# Design review: a nanobody against a SnoaL-like domain-containing protein

Target, a SnoaL-like domain-containing protein: MTELRKTVEEFWAAAEARDWEAFAGTLAEDVAYEAPLSRERVRGREAYVRFNREFPGDWHVRVERIVAEDGQAVSWIRFTLGDEVNVGISFFTGDGSGRITAVTDFWPDPYEPPANRAHLTERF

Starting nanobody, numbered sequentially along the chain: EVQLVESGGGLVQPGRSLTLSCAASGFPVSKNLMGWYRQAPGKQRELVAAIGSKSTFYADSVKGRFTISRDNAKNSIYLQMNSLRPEDTALYYCAAIRRFRPPDYWGQGTQVTVSS

A model of the two together, with the target as the first chain:
């Protein structure tokens, strides 16, 4: 188990538990968060913890998969909030201590497939 | 079919109170994070208050003055607005809040105007 893989597991477990002290412990002081699809950025550990802590509601995250190597990791998670179900894909960069220095975040919307290929697929 | 119907707005003097109501149909408010948003002329819609199964949220500008509540049997949420100020003047909407995208549905809203 790579150091960064363990850190990413702790990151998601802390978020699910609302353990913001443990969550902060997974992050470098100068961590940068980016969401390319909305072109949003959050700089610094305190701001990024606040960004997560201040979102209200009984949301939940479950890790489906983590792939990690060489100071990089990607997580696939399932997010739920009431009837909202989303897939999250997050890219992580770690430092030499295994703390997260960068998060790049993707939360694609569900969509119906184009009609022109419906005969080639099954739905799940 | 999802519908959200806001009511209870009006013209009031500063310092007075109003209660807004939102009746939802087509989905259960009990299973969702529900919220009140407001939009003043020329501004973006902002979240004012939210209520989930075990949590509430209030924007700093309304904390201590506004109270959100929920009645699951009526599939409705409410906003009690006390000590109203002119800056609370806005069109008020309810919605089911999403974390990673805008609410899917909006009603017509209910106008609150606070002036002398």
């Amino acid at each position: 188990m790579t150091e960064l893989r363990k850190t990413v597991e702790e990151f998601w477990a802390a978020a699910e538990a609302r353990d913001w002290e443990a969550f902060a412990g997974t992050l470098a002081e100068d961590v940068a968060y980016e969401a390319p699809l909305s072109r949003e950025r959050v700089r610094g550990r305190e701001a990024y913890v606040r960004f997560n802590r201040e979102f209200p509601g009984d949301w939940h995250v479950r890790v489906e998969r983590i792939v990690a190597e060489d100071g990089q990791a990607v997580s696939w998670i399932r997010f739920t909030l009431g009837d909202e179900v989303n897939v999250g894909i997050s890219f992580f960069t770690g430092d030499g201590s295994g703390r997260i220095t960068a998060v790049t975040d993707f939360w694609p919307d569900p969509y119906e497939p184009p009609a022109n290929r419906a005969h080639l697929t099954e739905r799940f | 079919e999802v519908q959200l119907v806001e009511s209870g707005g009006g013209l009031v003097q500063p310092g007075r109170s109003l209660t807004l109501s939102c009746a939802a149909s087509g989905f259960p408010v009990s299973k969702n994070l529900m919220g009140w948003y407001r939009q003043a002329p020329g501004k973006q819609r902002e979240l004012v208050a939210a209520i989930g199964s075990k949590s509430t949220f209030y924007a700093d500008s309304v904390k201590g003055r506004f109270t959100i509540s929920r009645d699951n049997a009526k599939n409705s949420i409410y906003l009690q607005m006390n000590s109203l100020r002119p800056e609370d003047t806005a069109l008020y909407y309810c919605a089911a809040i999403r974390r990673f995208r805008p609410p899917d549905y909006w009603g017509q809203g209910t106008q609150v105007t606070v002036s002398s």

All structures and effects on binding here are computed, not measured, and each outcome reflects how a structure prediction model scores the interface.

## 1. R98H/R101Q

R98H/R101Q, in CDR3, leaves predicted binding essentially unchanged, so the starting design stays. H98 lies against target E84 as the arginine does. Q101 gives up a salt bridge to target D109 and a hydrogen bond to target N86. New hydrogen bonds may compensate: binder N32 reaches the backbone of target D83, and the backbone of binder F100 reaches target E84.

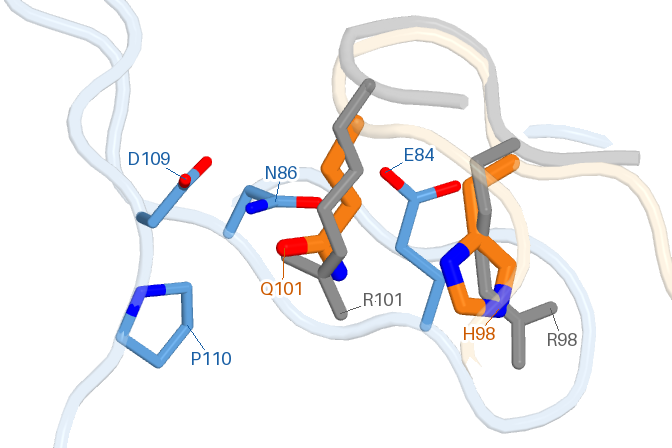
R98H/R101Q, with old side chains in gray, new ones in orange and target E84, N86, D109 and P110 in blue. The close-ups each come from a single predicted structure, whose polar contacts are dashed; only those that persist from model to model count as bonds in the text.

## 2. R99N

R99N scores far below the starting design. This CDR3 arginine lies along target F55 and F79, hydrogen-bonds to target N52, and meets target E84 through its backbone. The variant cannot be placed reliably, but asparagine is probably too short to cover the two rings.

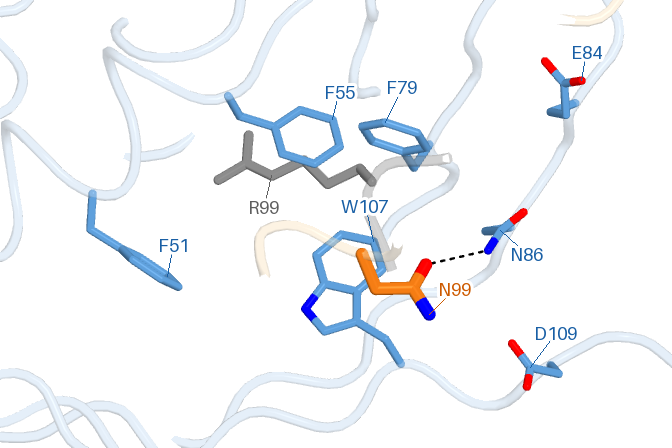
R99N beside target F55, F79, E84 and W107.

## 3. K31T/S53E/I97Y

With K31T/S53E/I97Y, one substitution in each CDR, predicted binding is sharply reduced. Originally, binder K31 grazes target G82 and D83, binder S53 grazes target D58, and binder I97 rests on target F55. No dependable pose emerges. Glutamate may repel D58, or tyrosine may crowd F55, but these effects cannot be separated.

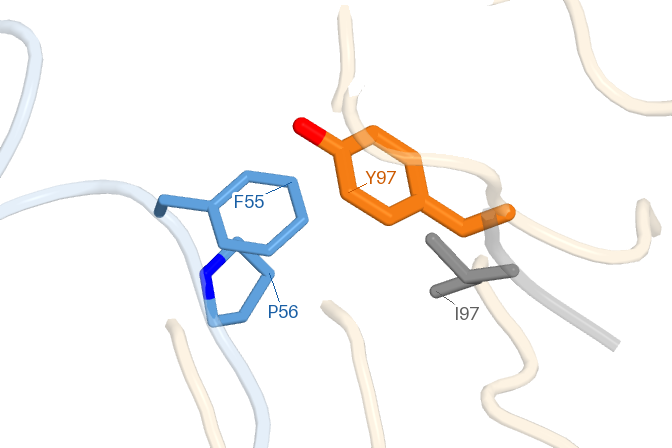
I97Y beside target F55 and P56.

## 4. F57W/R99N/F100L

F57W/R99N/F100L falls far below the starting design. It alters binder F57 in CDR2, which sits on target P56, and binder F100, which sits on target F79 and W107. The new contacts are uncertain. Because R99N is very costly alone, the result says little about the other two substitutions.

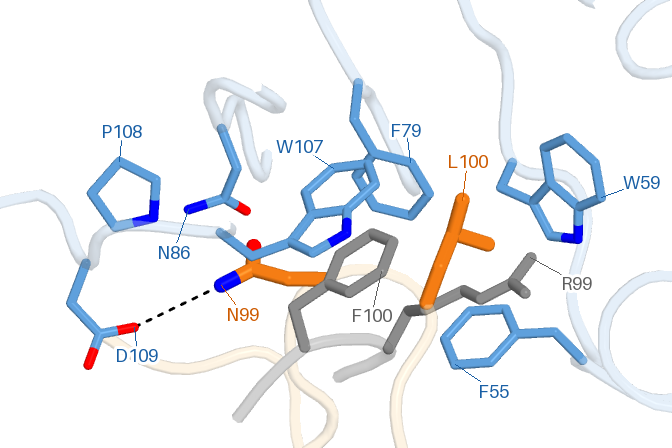
R99N/F100L among target F55, W59, F79 and W107.

## 5. R101M

R101M reduces predicted binding relative to the start. Methionine cannot reproduce the arginine's salt bridge to target D109 or donate a hydrogen bond to target N86, and the binder's placement becomes unclear. Since glutamine is tolerated in variant 1, albeit alongside R98H, polarity may matter more here than charge itself.

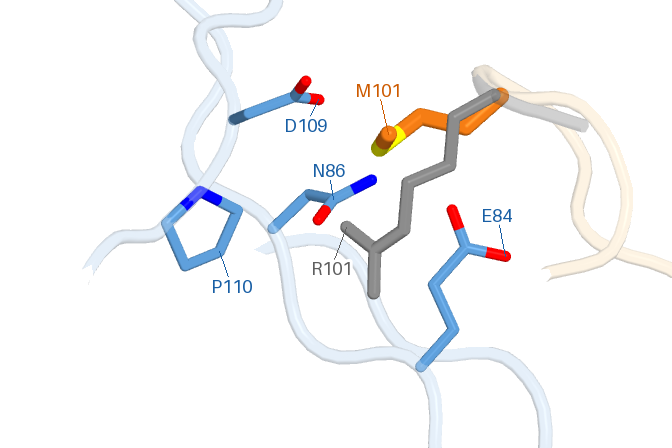
R101M near target E84, N86, D109 and P110.

## 6. F57Y/F100V

F57Y/F100V scores below the starting design. Tyrosine adds a hydroxyl to the ring over target P56, while valine removes the ring that meets target F79 and W107. Lost aromatic packing is a plausible cause, though there is no trustworthy pose and neither substitution is tested alone.

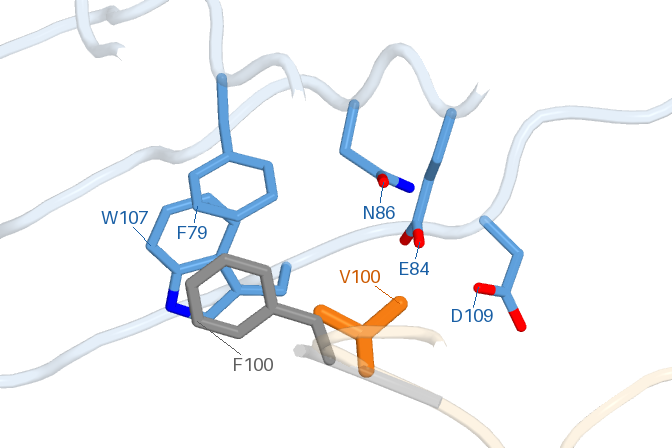
F100V with target F79, N86 and W107.

## 7. L33V/I97V/F100H

L33V/I97V/F100H improves predicted binding and becomes the best design so far. In CDR1, V33 keeps the leucine's contacts with target F55, P56 and L81 but no longer reaches G57. Binder V97 still touches target F55, and binder H100 keeps target W107 while losing F79. These slimmer contacts do not explain the gain, which belongs to the three substitutions together.

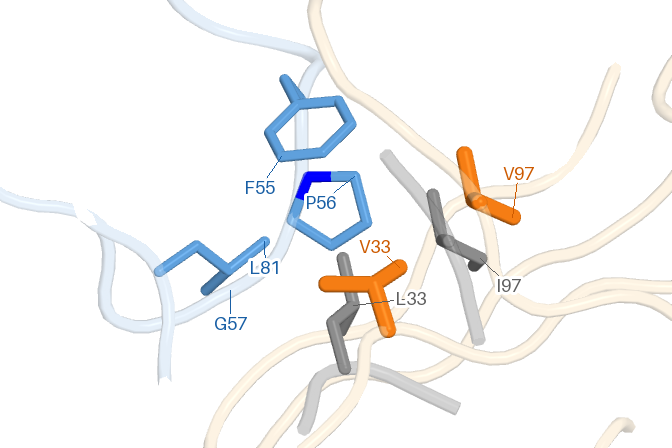
L33V/I97V against target F55, P56, G57 and L81.

## 8. V33I/R98Y/R101N

V33I/R98Y/R101N scores far below variant 7. In that design, binder R98 and R101 form salt bridges with target E84 and D109, respectively. Removing both positive charges beside these acidic residues may be the problem, although isoleucine could also fit poorly against target F55, P56 and L81. The modelled complex is too uncertain to tell.

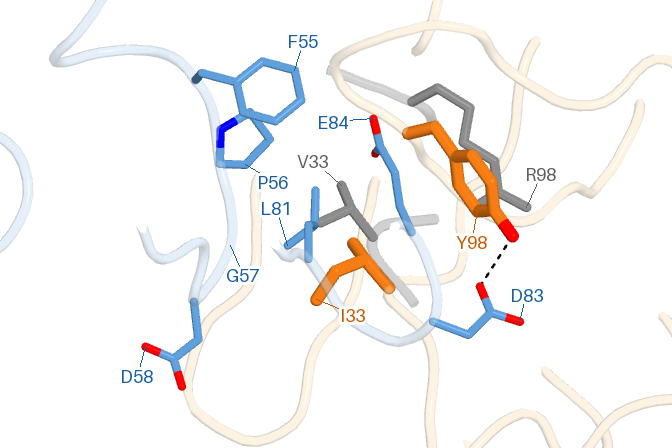
V33I/R98Y with target F55, P56, L81 and E84.

## 9. G52Q

Adding G52Q to variant 7 reduces predicted binding. The CDR2 glycine only brushes target P56, whereas glutamine lies against target G57 and D58 and hydrogen-bonds to the D58 backbone. Binder N32 also gains a hydrogen bond to target D83. However, binder V33 loses target P56 and binder V97 loses target F55, suggesting that in this background the new contacts cost more valuable hydrophobic packing.

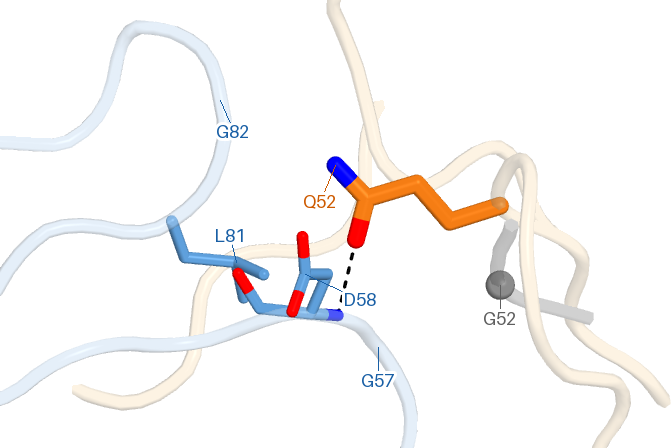
G52Q beside target G57, D58, L81 and G82.

## 10. V33L/R98K

V33L/R98K scores above variant 7 and is carried forward. The restored leucine reaches target G57 again, along with F55, P56 and L81. Binder K98 stays against target E84 without the arginine's salt bridge. Binder V97 loses target F55, and a salt bridge from binder D60 to target R50 disappears. Fuller coverage by leucine may outweigh these losses, but its share is not isolated.

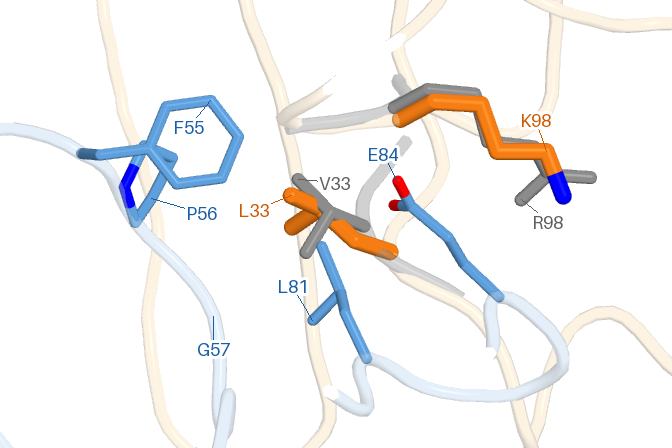
V33L/R98K with target F55, P56, G57, L81 and E84.

## 11. G52Q

Adding G52Q to variant 10 improves predicted binding, making this the best design so far. Where glycine has no stable contact, glutamine again meets target G57 and D58 and hydrogen-bonds to the D58 backbone. This time no packing is lost elsewhere. The background differs from variant 9 only at binder positions 33 and 98, and the longer L33 may hold onto target P56 where valine cannot.

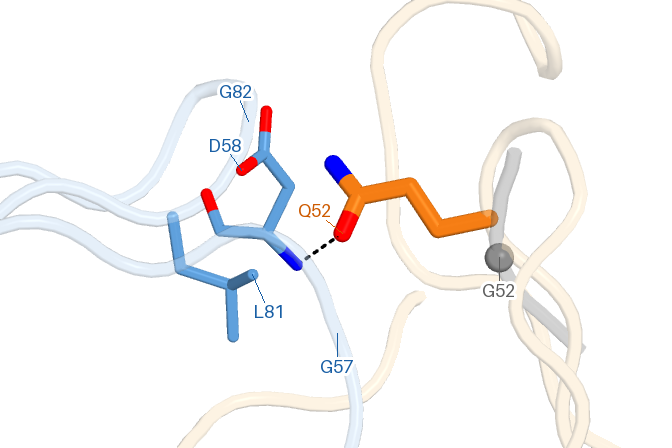
G52Q near target G57, D58, L81 and G82.

## 12. L33V

L33V scores far below variant 11. Leucine spans target F55, P56, G57 and L81, while valine retains only L81. Binder N32 also loses its hydrogen bond to the backbone of target D83, and the return of the salt bridge from binder D60 to target R50 does not make up the difference. Valine is acceptable in variant 7, so leucine's reach appears especially important once Q52 is present.

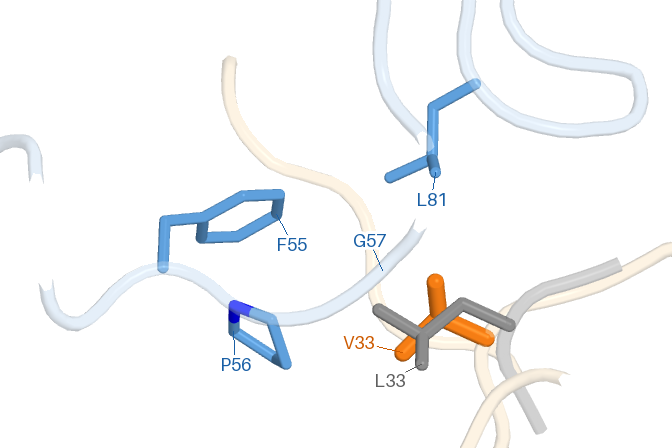
L33V against target F55, P56, G57 and L81.

## 13. F27V/R99Q/H100Y

Predicted binding is greatly reduced by F27V/R99Q/H100Y. In variant 11, binder F27 in CDR1 only skims target D83, whereas binder R99 and H100 together cover target F55, F79 and W107. Disturbing that aromatic cluster seems the likelier cause, in line with R99N, but no reliable structure is available to check it.

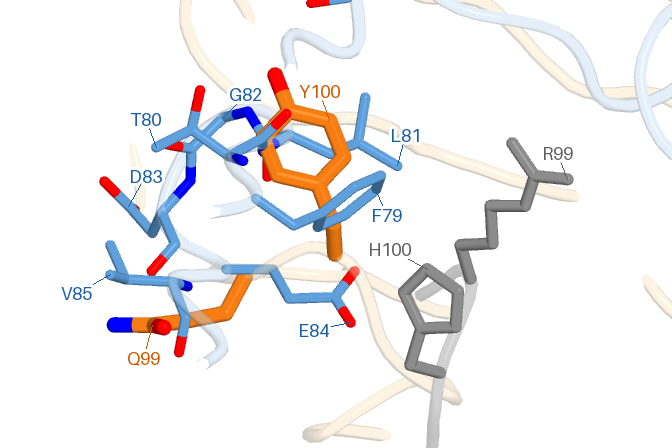
R99Q/H100Y laid onto the earlier design's pose, with target F79, L81, D83 and E84.

## 14. K98R/H100E

K98R/H100E scores below variant 11. R98 regains its salt bridge to target E84, and binder R101 gains a hydrogen bond to target N86. E100 still touches target W107 but loses target F79 and the backbone hydrogen bond to E84. A carboxylate probably suits these aromatic and acidic surroundings poorly, though K98R may also contribute.

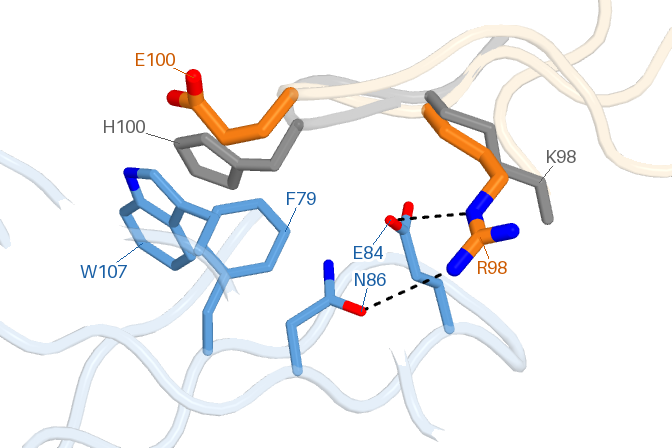
K98R/H100E among target F79, E84, N86 and W107.

## 15. K31N/N32K/R99Y

K31N/N32K/R99Y scores about level with variant 11, which remains the best design so far. In CDR1, N31 turns a glancing contact with target D83 into a backbone-to-backbone hydrogen bond, and K32 replaces the asparagine's hydrogen bonds to D83 with a salt bridge. Y99 covers target F55, F79 and W107 without the arginine's hydrogen bonds, suggesting that a large packing surface is the main need there.

The pose shifts: binder R101 gains contacts with target W107 and D109, while binder L33, Q52 and K98 lose their packing against target F55, G57 and E84, respectively. Gains and losses appear to cancel.

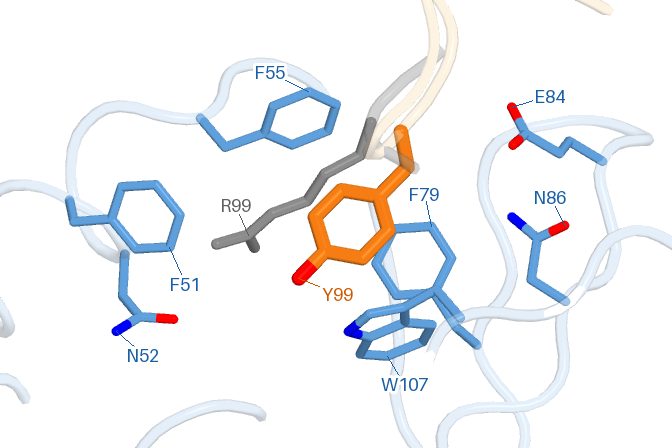
R99Y among target N52, F55, F79 and W107.

## 16. K98L

K98L sharply reduces predicted binding compared with variant 11. Lysine lies against target E84, with D83 adjacent, and the leucine variant has no dependable pose. A branched, purely hydrophobic side chain probably suits this acidic loop less well than lysine, arginine or histidine.

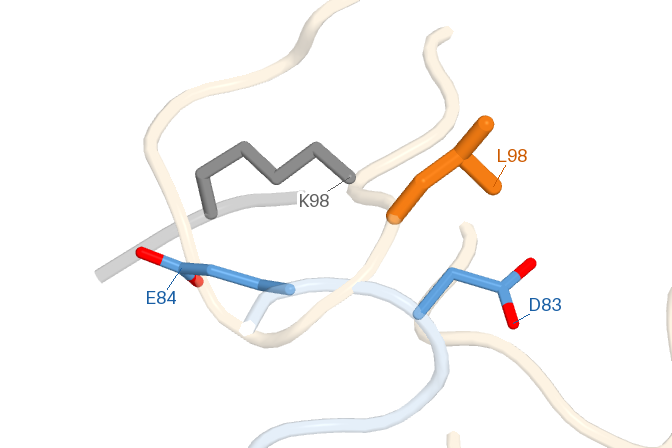
K98L laid onto the earlier design's pose, with target D83 and E84.

## 17. N32Y/L33I

N32Y/L33I lands far below variant 11. Y32 still touches and hydrogen-bonds to target D83 but lacks the asparagine's bond to its backbone. I33 keeps target P56, G57 and L81 and loses F55. Either loss could matter, and a new salt bridge from binder K98 to target D83 does not rescue the variant.

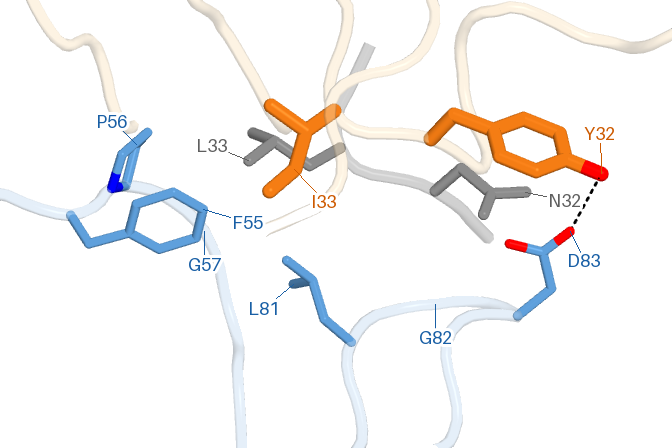
N32Y/L33I with target F55, P56, L81 and D83.

## 18. S55Y/K98Y/H100V

With S55Y/K98Y/H100V, the design scores far below variant 11. In CDR2, Y55 lies on target G57 and D58, where serine only grazes G57. Y98 stays against target E84, and V100 trades target F79 for N86 and D109 while keeping W107. Binder R99 gains target W107, but binder N32 loses a hydrogen bond to target D83, and binder L33 and Q52 lose target F55 and G57, respectively. The added bulk may displace these contacts, though no single substitution can be blamed.

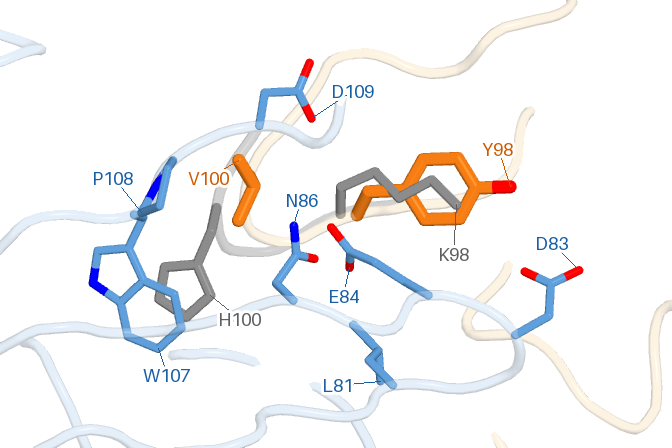
K98Y/H100V with target E84, N86, W107 and D109.

## Final design and what the predictions favor

The best design overall is variant 11, which carries G52Q/I97V/R98K/F100H relative to the start. It scores far above the starting design, and its predicted interface is moderately confident.

Final sequence: EVQLVESGGGLVQPGRSLTLSCAASGFPVSKNLMGWYRQAPGKQRELVAAIQSKSTFYADSVKGRFTISRDNAKNSIYLQMNSLRPEDTALYYCAAVKRHRPPDYWGQGTQVTVSS

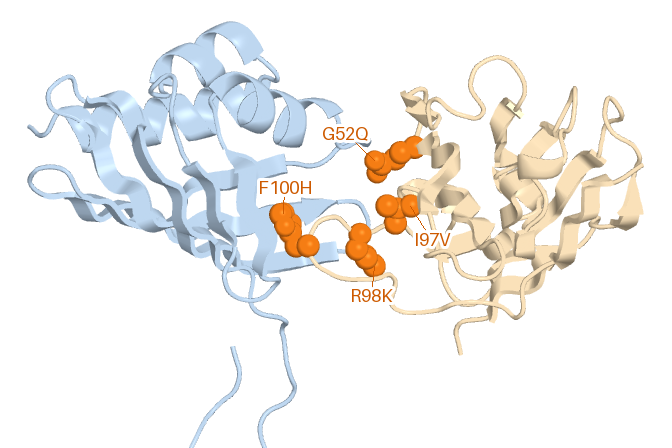
The final complex, with the target in pale blue, the binder in pale orange and side chains that differ from the start as orange spheres.

Over target F55, P56, G57 and L81, the predictions favor leucine at binder position 33, with binder F57 also resting on P56. Glutamine at binder position 52 adds a hydrogen bond to the backbone of target D58, helping alongside L33 and K98 but hurting alongside V33 and R98.

Against the target's aromatic F55, F79 and W107, they favor a large side chain at binder position 99, either arginine or, in one combination, tyrosine. A compact ring, histidine or phenylalanine, suits position 100, although every alternative there is tested with other substitutions.

Facing the target's acidic D83, E84 and D109, they favor polar or positive partners, here binder N32, K98 and R101.

The predictions argue against shortening binder residue 99, placing hydrophobic side chains at 98 or 101, and pairing V33 with Q52. Extra salt bridges bring no net predicted gain in variants that lose packing on target F55 or F79.